A lone tyrosine sits in a binding site otherwise built largely from aliphatic and acidic side chains, spread over helices and a short strand. The site belongs to a DUF305 domain-containing protein from Stackebrandtia, and its partner here is a 74-residue minibinder.

Target sequence: MPHSQLSGHTRRAVLWGAGIATLSGCGLVRTDSTPIIDNTGALLPVLRTAADQMAGLQAAIDAGAGHEATLEMLRDDHAAHAEALAKLVGTDPPAGDAVVGDPVVGTLIEQEQAGYDQALEACVAALPEYVVLLGEIAACRASHVDVLGEL

Starting binder: MSLARIKAYFKLRERKNPEEVFKKVKEIVEKDGKYGSYVEYDPEKKVLRLDIYKKDVSLKELSEYFAKILKEVL

Here is the predicted structure of the unmutated complex.
């Protein structure tokens, strides 16, 4: 029924599914989402990785690695994740450190694989408020591994 | 009484065999039978929908199940 399945622009809701963990009758946490900013330390590594992966994809695009439309799509996914996470932690998205390697695509694959492992581990440990976002990030990074592997 | 619910949509992009991810998720939730579920894959948008819910369980329990599904299929 959700027609707007994650139009990420306004909220940058990377949440393609805006998957929302809700407790019917009480509402999700009843808007008691206040501790998110102070207790969001588990999100910081995932946020940092999103920024780094965004920067690495941008560096590959700038270096003329080919496949620009694909790399831009992957970069934009990470940008959306970084924005969503930064909002939850109450910061601006950090500047990422691109890891540049040779071969370029192989390095990107390794980064996405590690990022998938990280996001999945965070999802397993997550408070309910974050579990869907982290799961969506993990799924996205897993998809990126496959996409890059077919280049 | 309360109904806990998780509803998520996953962009699968051009990953290999997105229909296999859909089939695995569907098989897991149907075999478990412990939670209400709805699983759908839209091949045009390449989006997998996973909706799980149950009365009188904590969101923590449901979240752990959600993550377990992802560990098995991703």
């Amino acid at each position: 029924m959700p027609h707007s399945q994650l139009s990420g622009h306004t909220r940058r809701a990377v949440l393609w599914g805006a998957g929302i963990a809700t407790l019917s009758g009480c509402g999700l946490v009843r808007t008691d989402s206040t501790p998110i900013i102070d207790n969001t330390g588990a999100l910081l590594p995932v946020l940092r990785t999103a920024a780094d992966q965004m920067a690495g994809l941008q560096a590959a695009i700038d270096a003329g690695a080919g496949h620009e439309a694909t790399l831009e799509m992957l970069r934009d996914d990470h940008a959306a994740h970084a924005e969503a996470l930064a909002k939850l932690v109450g910061t601006d998205p950090p500047a990422g450190d691109a890891v540049v390697g040779d071969p370029v695509v192989g390095t990107l694959i390794e980064q996405e694989q590690a990022g998938y492992d990280q996001a999945l581990e965070a999802c397993v440990a997550a408070l309910p408020e974050y579990v869907v976002l982290l799961g969506e990030i993990a799924a996205c990074r897993a998809s990126h591994v496959d996409v890059l592997g077919e280049l | 009484m309360s109904l806990a619910r998780i509803k998520a949509y996953f962009k699968l992009r051009e990953r290999k065999n997105p229909e296999e991810v859909f089939k695995k998720v569907k098989e897991i939730v149907e075999k478990d039978g412990k939670y209400g579920s709805y699983v759908e894959y839209d091949p045009e948008k390449k989006v997998l929908r996973l909706d799980i819910y149950k009365k009188d369980v904590s969101l923590k329990e449901l979240s752990e199940y959600f993550a377990k599904i992802l560990k098995e299929v991703l």

All structures and changes in binding described here come from computation, and none has been confirmed by measurement.

Initially, the binder's first strand pairs with the target's strand, its second helix lies on a hydrophobic patch, and a basic loop faces the target's Asp77, Asp146 and Glu150. Each mutant is made from, and compared with, the best design so far, called the baseline.

## Mutant 1

Against the target, R5I+A8K+L12Q is predicted to perform far worse than the baseline. No reliable pose emerges. In the baseline, the backbones of binder Arg5 and Leu12 hydrogen-bond to target Thr22 and Ser143, while Ala8 grazes Gly19, Val132 and Glu136. Lysine may not fit the alanine's space, though the mutations cannot be separated.

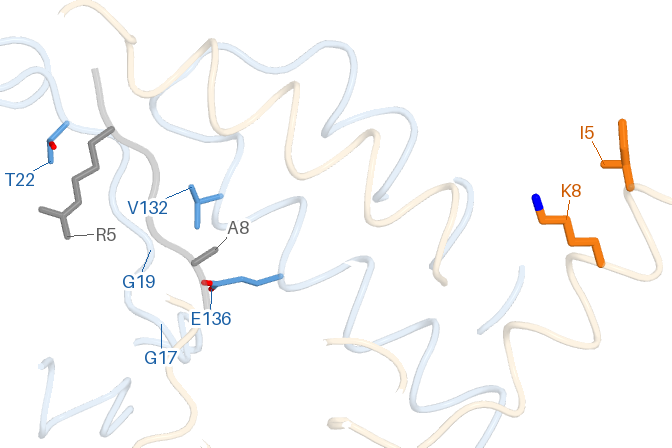
R5I and A8K overlaid on the earlier pose near target Gly19, Thr22 and Val132, with old side chains gray, new ones orange and target residues blue. Throughout, dashed lines are the polar contacts of just the one model drawn; a bond that most other predictions lack is treated as absent in the text.

## Mutant 2

Y9A+K16E is computed to underperform the baseline by a wide margin. Its placement is uncertain. Alanine removes the strand tyrosine that rests on target Gly17, and glutamate reverses the loop charge that pairs with target Glu150. Repulsion between the acids is a plausible cause.

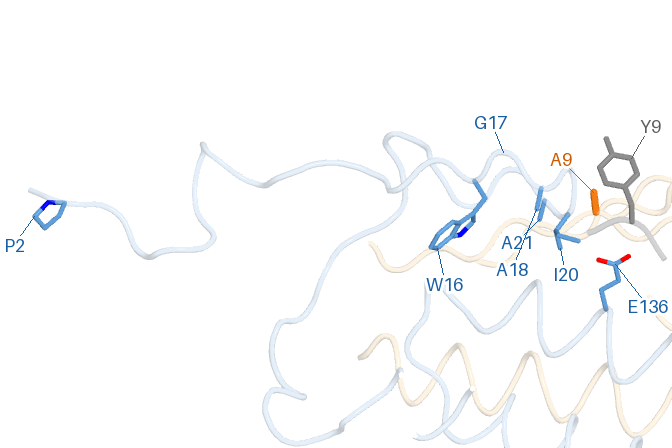
Y9A with target Trp16, Gly17 and Ala18.

## Mutant 3

The predicted outcome of K7S+L12R is a strongly destabilized complex. The model finds no convincing arrangement. Binder Lys7 and Leu12 originally bond to target Ile20 and Ser143 through their backbones, which the replacements could also do, so these contacts leave the result unexplained.

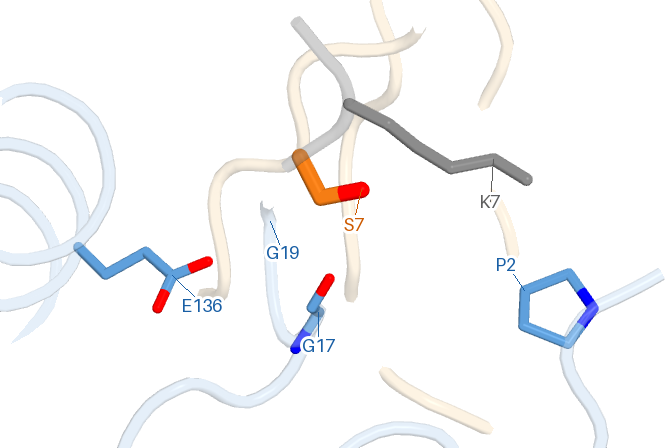
K7S overlaid on the earlier pose near target Gly17, Gly19 and Glu136.

## Mutant 4

K7Y+E14D+L59H is expected to lose much of the baseline's affinity. The binder shifts, and its residues 3, 5 and 7 lose their backbone bonds to target Ser24, Thr22 and Ile20. Tyr7 only brushes target Val132, while loop Asp14 settles against Val147.

In the binder's second helix, Leu59 covers target Ala21, Thr22, Leu23 and Pro128, whereas His59 meets only Val29 and Pro128. The more polar ring probably supports the target's strand less well, and new packing on Val131 and Leu120 does not compensate.

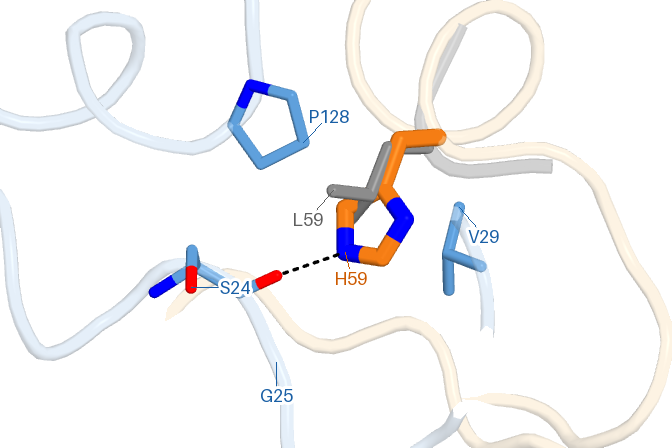
L59H near target Val29 and Pro128, with the old binder overlaid on the new pose.

## Mutant 5

A8S+Y9K+S63F is predicted to perform much worse than the baseline. It yields no dependable pose. Binder Ala8 becomes polar beside target Val132, Tyr9 gives up the ring resting on Gly17, and helix Ser63 becomes bulky against Val131. Crowding there is one possible cause.

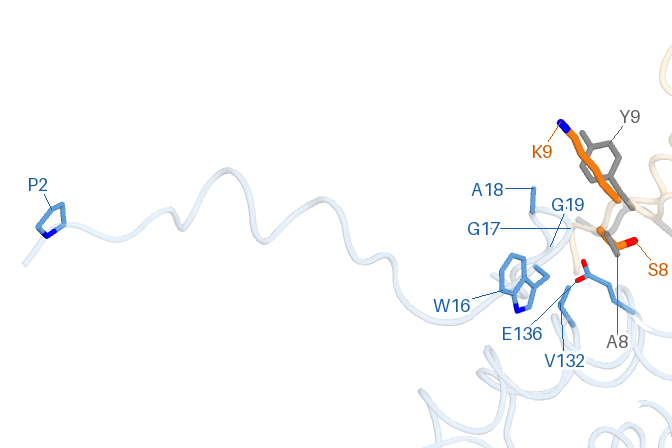
Y9K and A8S with target Gly17, Ala18 and Val132.

## Mutant 6

R5S+Y9K outperforms the baseline in the prediction. Binder Ser5 lacks a steady version of the arginine's backbone bond to target Thr22 and only skims Gly25. Lys9 trades packing on Gly17 for glancing contact with Ala18 and Glu136. These sparse contacts do not explain the gain, but Y9K is evidently tolerable, which points to A8S or S63F in the previous mutant. Both mutations enter the baseline.

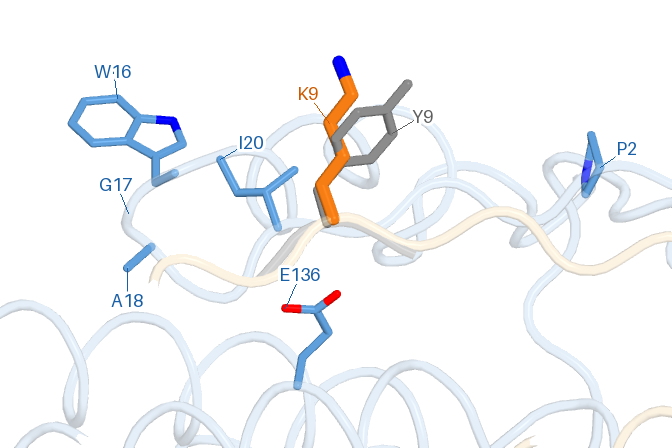
Y9K with target Gly17, Ala18 and Glu136.

## Mutant 7

The computed outcome of R15K+S63R is a severe destabilization of the complex. The binder's position becomes unclear. In the baseline, loop Arg15 forms a salt bridge with target Asp146, and Ser63 lies against Pro128 and Val131. Lysine keeps the charge but offers fewer hydrogen-bond donors, while arginine at 63 may put a charge in nonpolar surroundings.

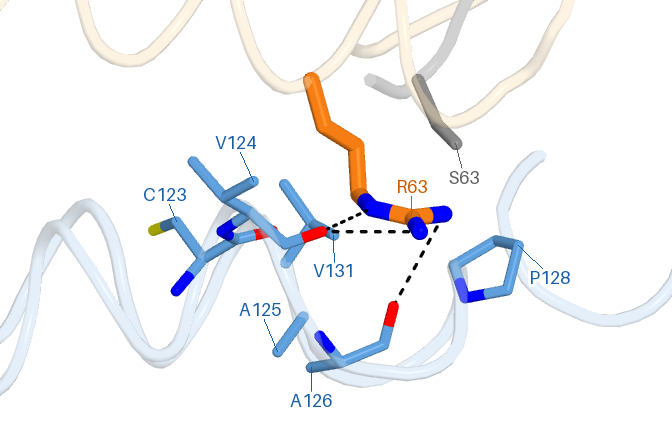
S63R with target Cys123, Pro128 and Val131.

## Mutant 8

S2I+F66L+L70Q is expected to bind far more weakly than the baseline. No pose can be trusted. Binder Ser2 has no lasting target contact to lose, but helix residues Phe66 and Leu70 cover target Val131, Val132 and Gly135. Shrinking one and making the other polar probably erodes this hydrophobic face.

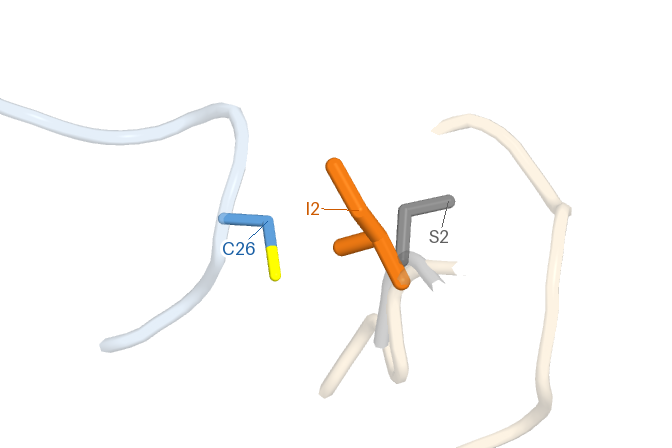
S2I overlaid on the earlier pose near target Cys26.

## Mutant 9

Against the target, S5W+E14M+L70T is modelled to perform worse than the baseline. Binder Trp5 makes only fleeting contact, now with target Thr22, and Thr70 meets Leu120 in place of Gly135. Where Glu14 grazes Val147, methionine packs among target Met73, Leu74, Ser143 and Val147, a good match for a flexible nonpolar chain.

However, the pose shifts, binder Leu12 loses its bond to Ser143, and Arg13 leaves Met73 and Ser143. These losses may outweigh the local gain.

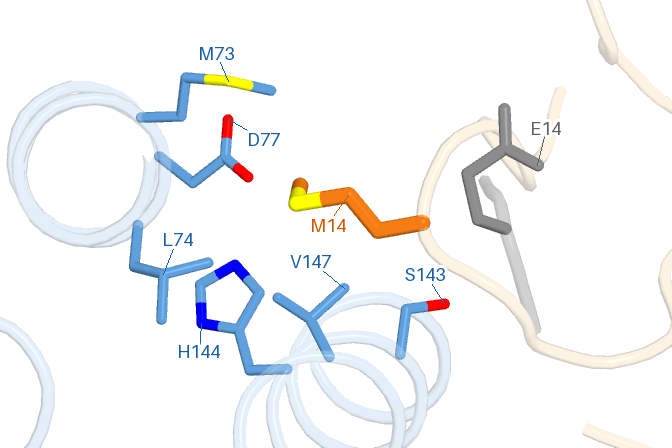
E14M with target Met73, Leu74, Ser143 and Val147.

## Mutant 10

F10Y+S63Q is predicted to outperform the baseline. Like the phenylalanine, binder Tyr10 lies on target Gly135 and Glu136, but it exchanges Ala139 for Val132 and hydrogen-bonds to that valine's backbone. Gln63 keeps the serine's packing on Pro128 and Val131 while bonding to the backbone of target Cys123 and Ala126.

Both apparently succeed in reaching main-chain partners within a nonpolar surface. Glutamine is neutral and slim, which may distinguish it from the arginine and phenylalanine tried at 63.

Binder Ile6 and Ala8 also gain packing on Val131 and Val132, and Lys9 pairs with the backbone of Ala18, although the loop loses some contact with Ser143 and Asp146. The mutations are carried forward together, their separate shares unknown.

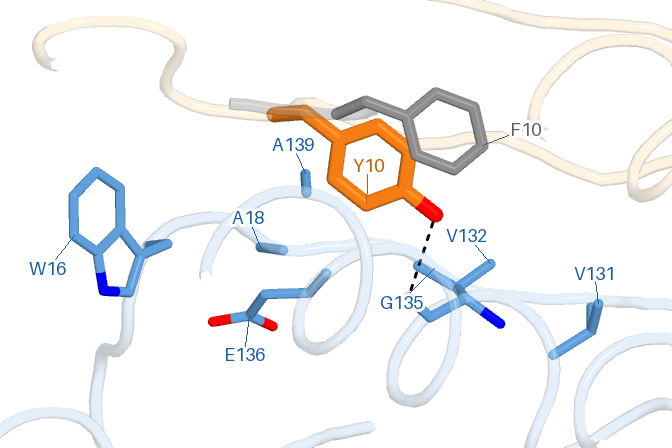
F10Y with target Val132, Gly135, Glu136 and Ala139.

## Mutant 11

The predicted outcome of E14R+F66L is a much less stable complex. Binder Arg14 retains the glutamate's packing on target Met73 and Val147 and adds a salt bridge to Asp77. Leu66 still touches Val131, but binder Ile6 loses that valine and Tyr10 loses its bond to Val132. The larger phenylalanine may be needed to hold these strand residues in place.

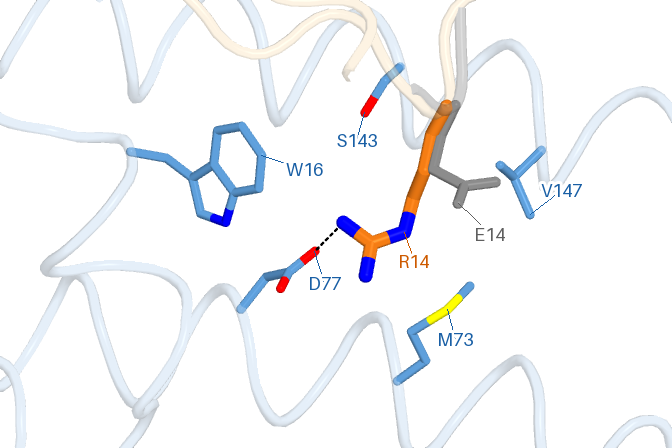
E14R with target Met73, Asp77 and Val147.

## Mutant 12

K7E+K9E+E14R is expected to gain affinity for the target. Binder Glu7 preserves the backbone bond to target Ile20, while Glu9 moves its backbone pairing from Ala18 to Gly17 and packs on Ala18. Arg14 again lays its aliphatic stem on Met73 and Val147 and pairs with Asp77, which the former glutamate would tend to repel.

The gain cannot be assigned to one mutation, but it makes F66L the likelier liability in the previous mutant. All three join the baseline.

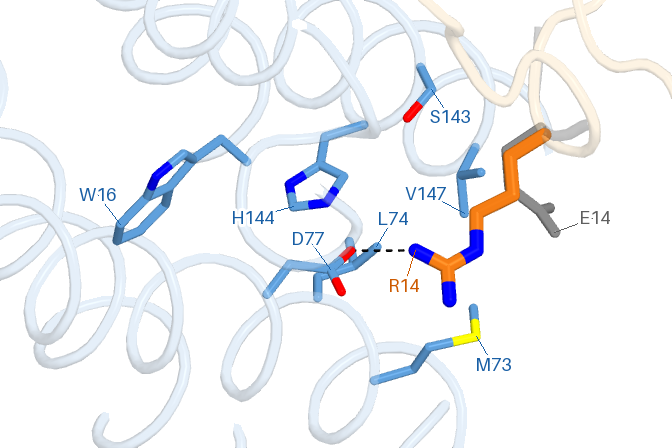
E14R with target Met73, Leu74, Asp77 and Val147.

## Mutant 13

E9D+R15K is computed to perform worse than the baseline. Binder Asp9 loses steady contact with target Gly17 and Ala18, perhaps because aspartate favors strands less than glutamate does. Lys15 packs on target Asp146 and bonds to it through the backbone, but lacks the arginine's salt bridge and its packing on Ala142 and Ser143. As the pose shifts, binder Arg13 gains packing, while Arg14 leaves Met73 and Asp77.

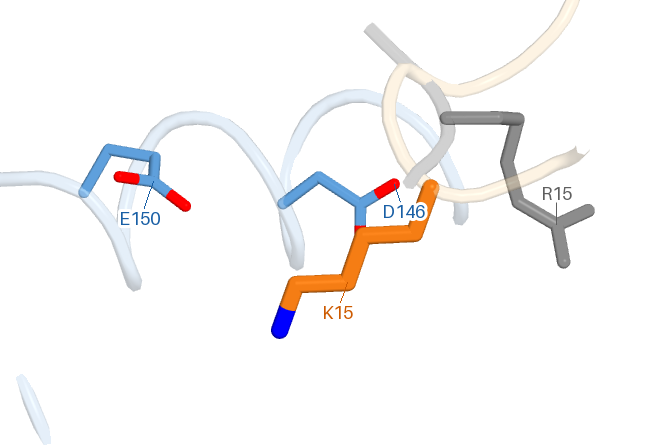
R15K near target Asp146 and Glu150, with the old binder overlaid on the new pose.

## Mutant 14

K16F+D51E is predicted to fall far below the baseline. Binder Lys16 bonds through its backbone to target Asp146 and forms a salt bridge with Glu150, whereas Phe16 merely skirts Ala139, Ala142 and Ser143. Position 51, in the binder's third strand, goes from no steady contact to brushing target Arg11.

The binder moves, its Arg13 takes over Asp77 from Arg14, and its Leu74 leaves target Tyr116. Losing the lysine's charge is the more likely cause.

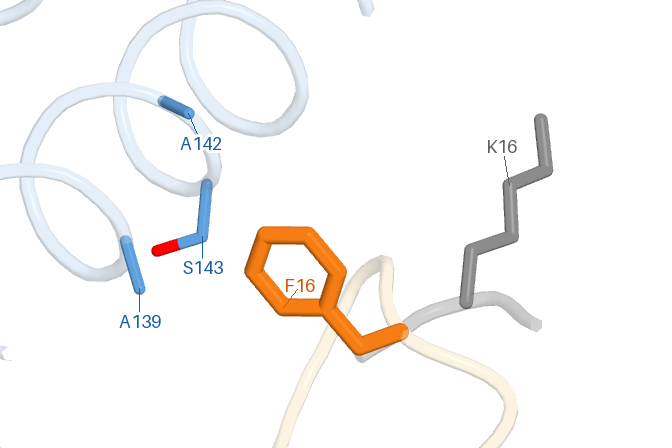
K16F near target Ala139, Ala142 and Ser143, with the old binder overlaid on the new pose.

## Mutant 15

The modelled outcome of R49K+L74P is a greatly destabilized complex. Binder position 49 has no steady target contact with either side chain. The terminal Leu74 packs on target Tyr116, Ala138 and Ala139, all of which proline abandons, probably because it is short and rigid. In the shifted pose, binder Leu70 picks up Tyr116, Leu120 and Gly135, but Ala67 leaves Cys123.

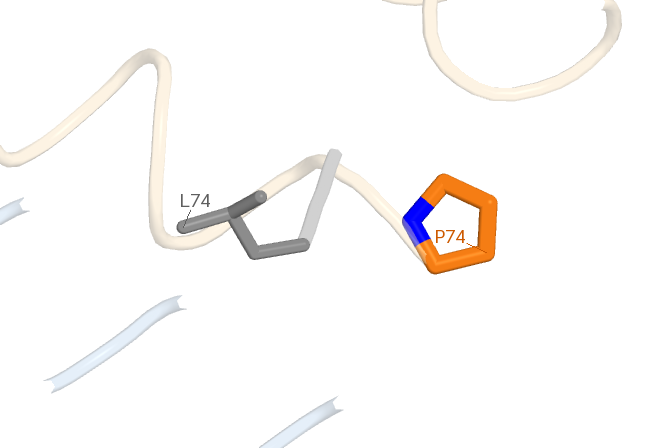
L74P, with the old binder overlaid on the new pose and no target residue close enough to draw.

## Mutant 16

R49M+A67E is expected to lose a great deal of affinity. No credible pose is found. Binder Arg49 has no persistent target partner, whereas helix Ala67 rests on target Cys123. A larger, charged glutamate probably fits that spot poorly, though an effect of Met49 on the binder's fold remains possible.

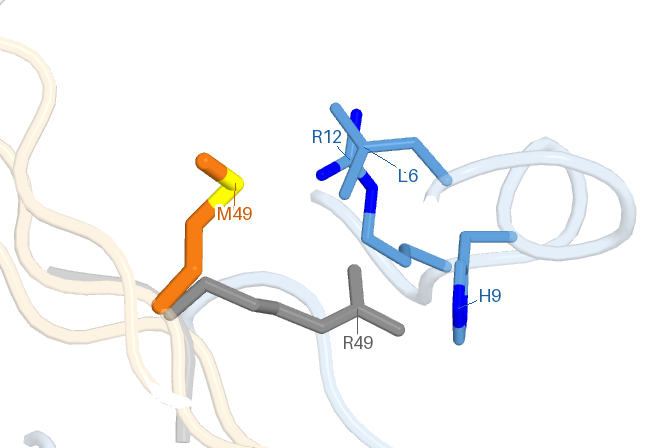
R49M overlaid on the earlier pose near target Leu6, His9 and Arg12.

## What the target asks of a binder

The best design is mutant 12, which carries R5S+K7E+Y9E+F10Y+E14R+S63Q relative to the start. It is predicted to bind far better than the starting binder, with a confidently modelled interface.

Final binder: MSLASIEAEYKLRRRKNPEEVFKKVKEIVEKDGKYGSYVEYDPEKKVLRLDIYKKDVSLKELQEYFAKILKEVL

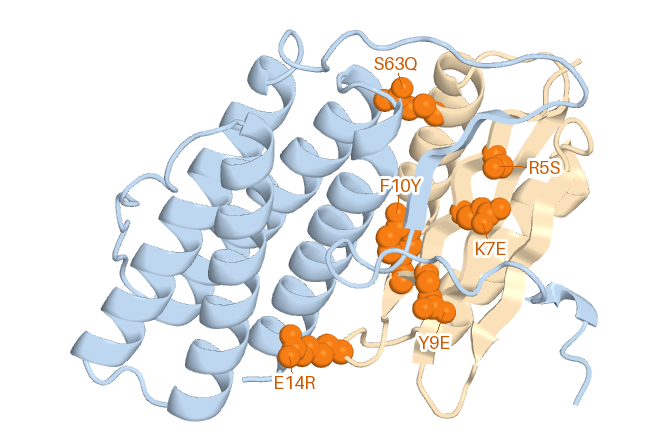
The final complex, with the target pale blue, the binder pale orange and side chains that differ from the start as orange spheres.

The predictions favor a binder strand whose positions 3, 5, 7 and 9 pair with the backbone of target Ser24, Thr22, Ile20 and Gly17. Serine at 5, glutamate at 7 and 9, and a small alanine at 8 suit this arrangement. Tyr10 and Gln63 supply neutral polar groups that reach the target's backbone at Val132, Cys123 and Ala126.

They also favor nonpolar binder residues around the hydrophobic patch: Ile6 and Phe66 on target Val131, Leu59 on Leu23 and Pro128, Ala67 on Cys123, and Leu74 on Tyr116. In the loop, they prefer Arg14, Arg15 and Lys16 opposite target Asp77, Asp146 and Glu150.

Changes to avoid appear to include removing the positive charge at 16, shrinking Phe66, placing phenylalanine or arginine at 63, and putting polar side chains at 59, 67 or 70 or proline at 74. Each was tested alongside other mutations, so these cautions remain inferences.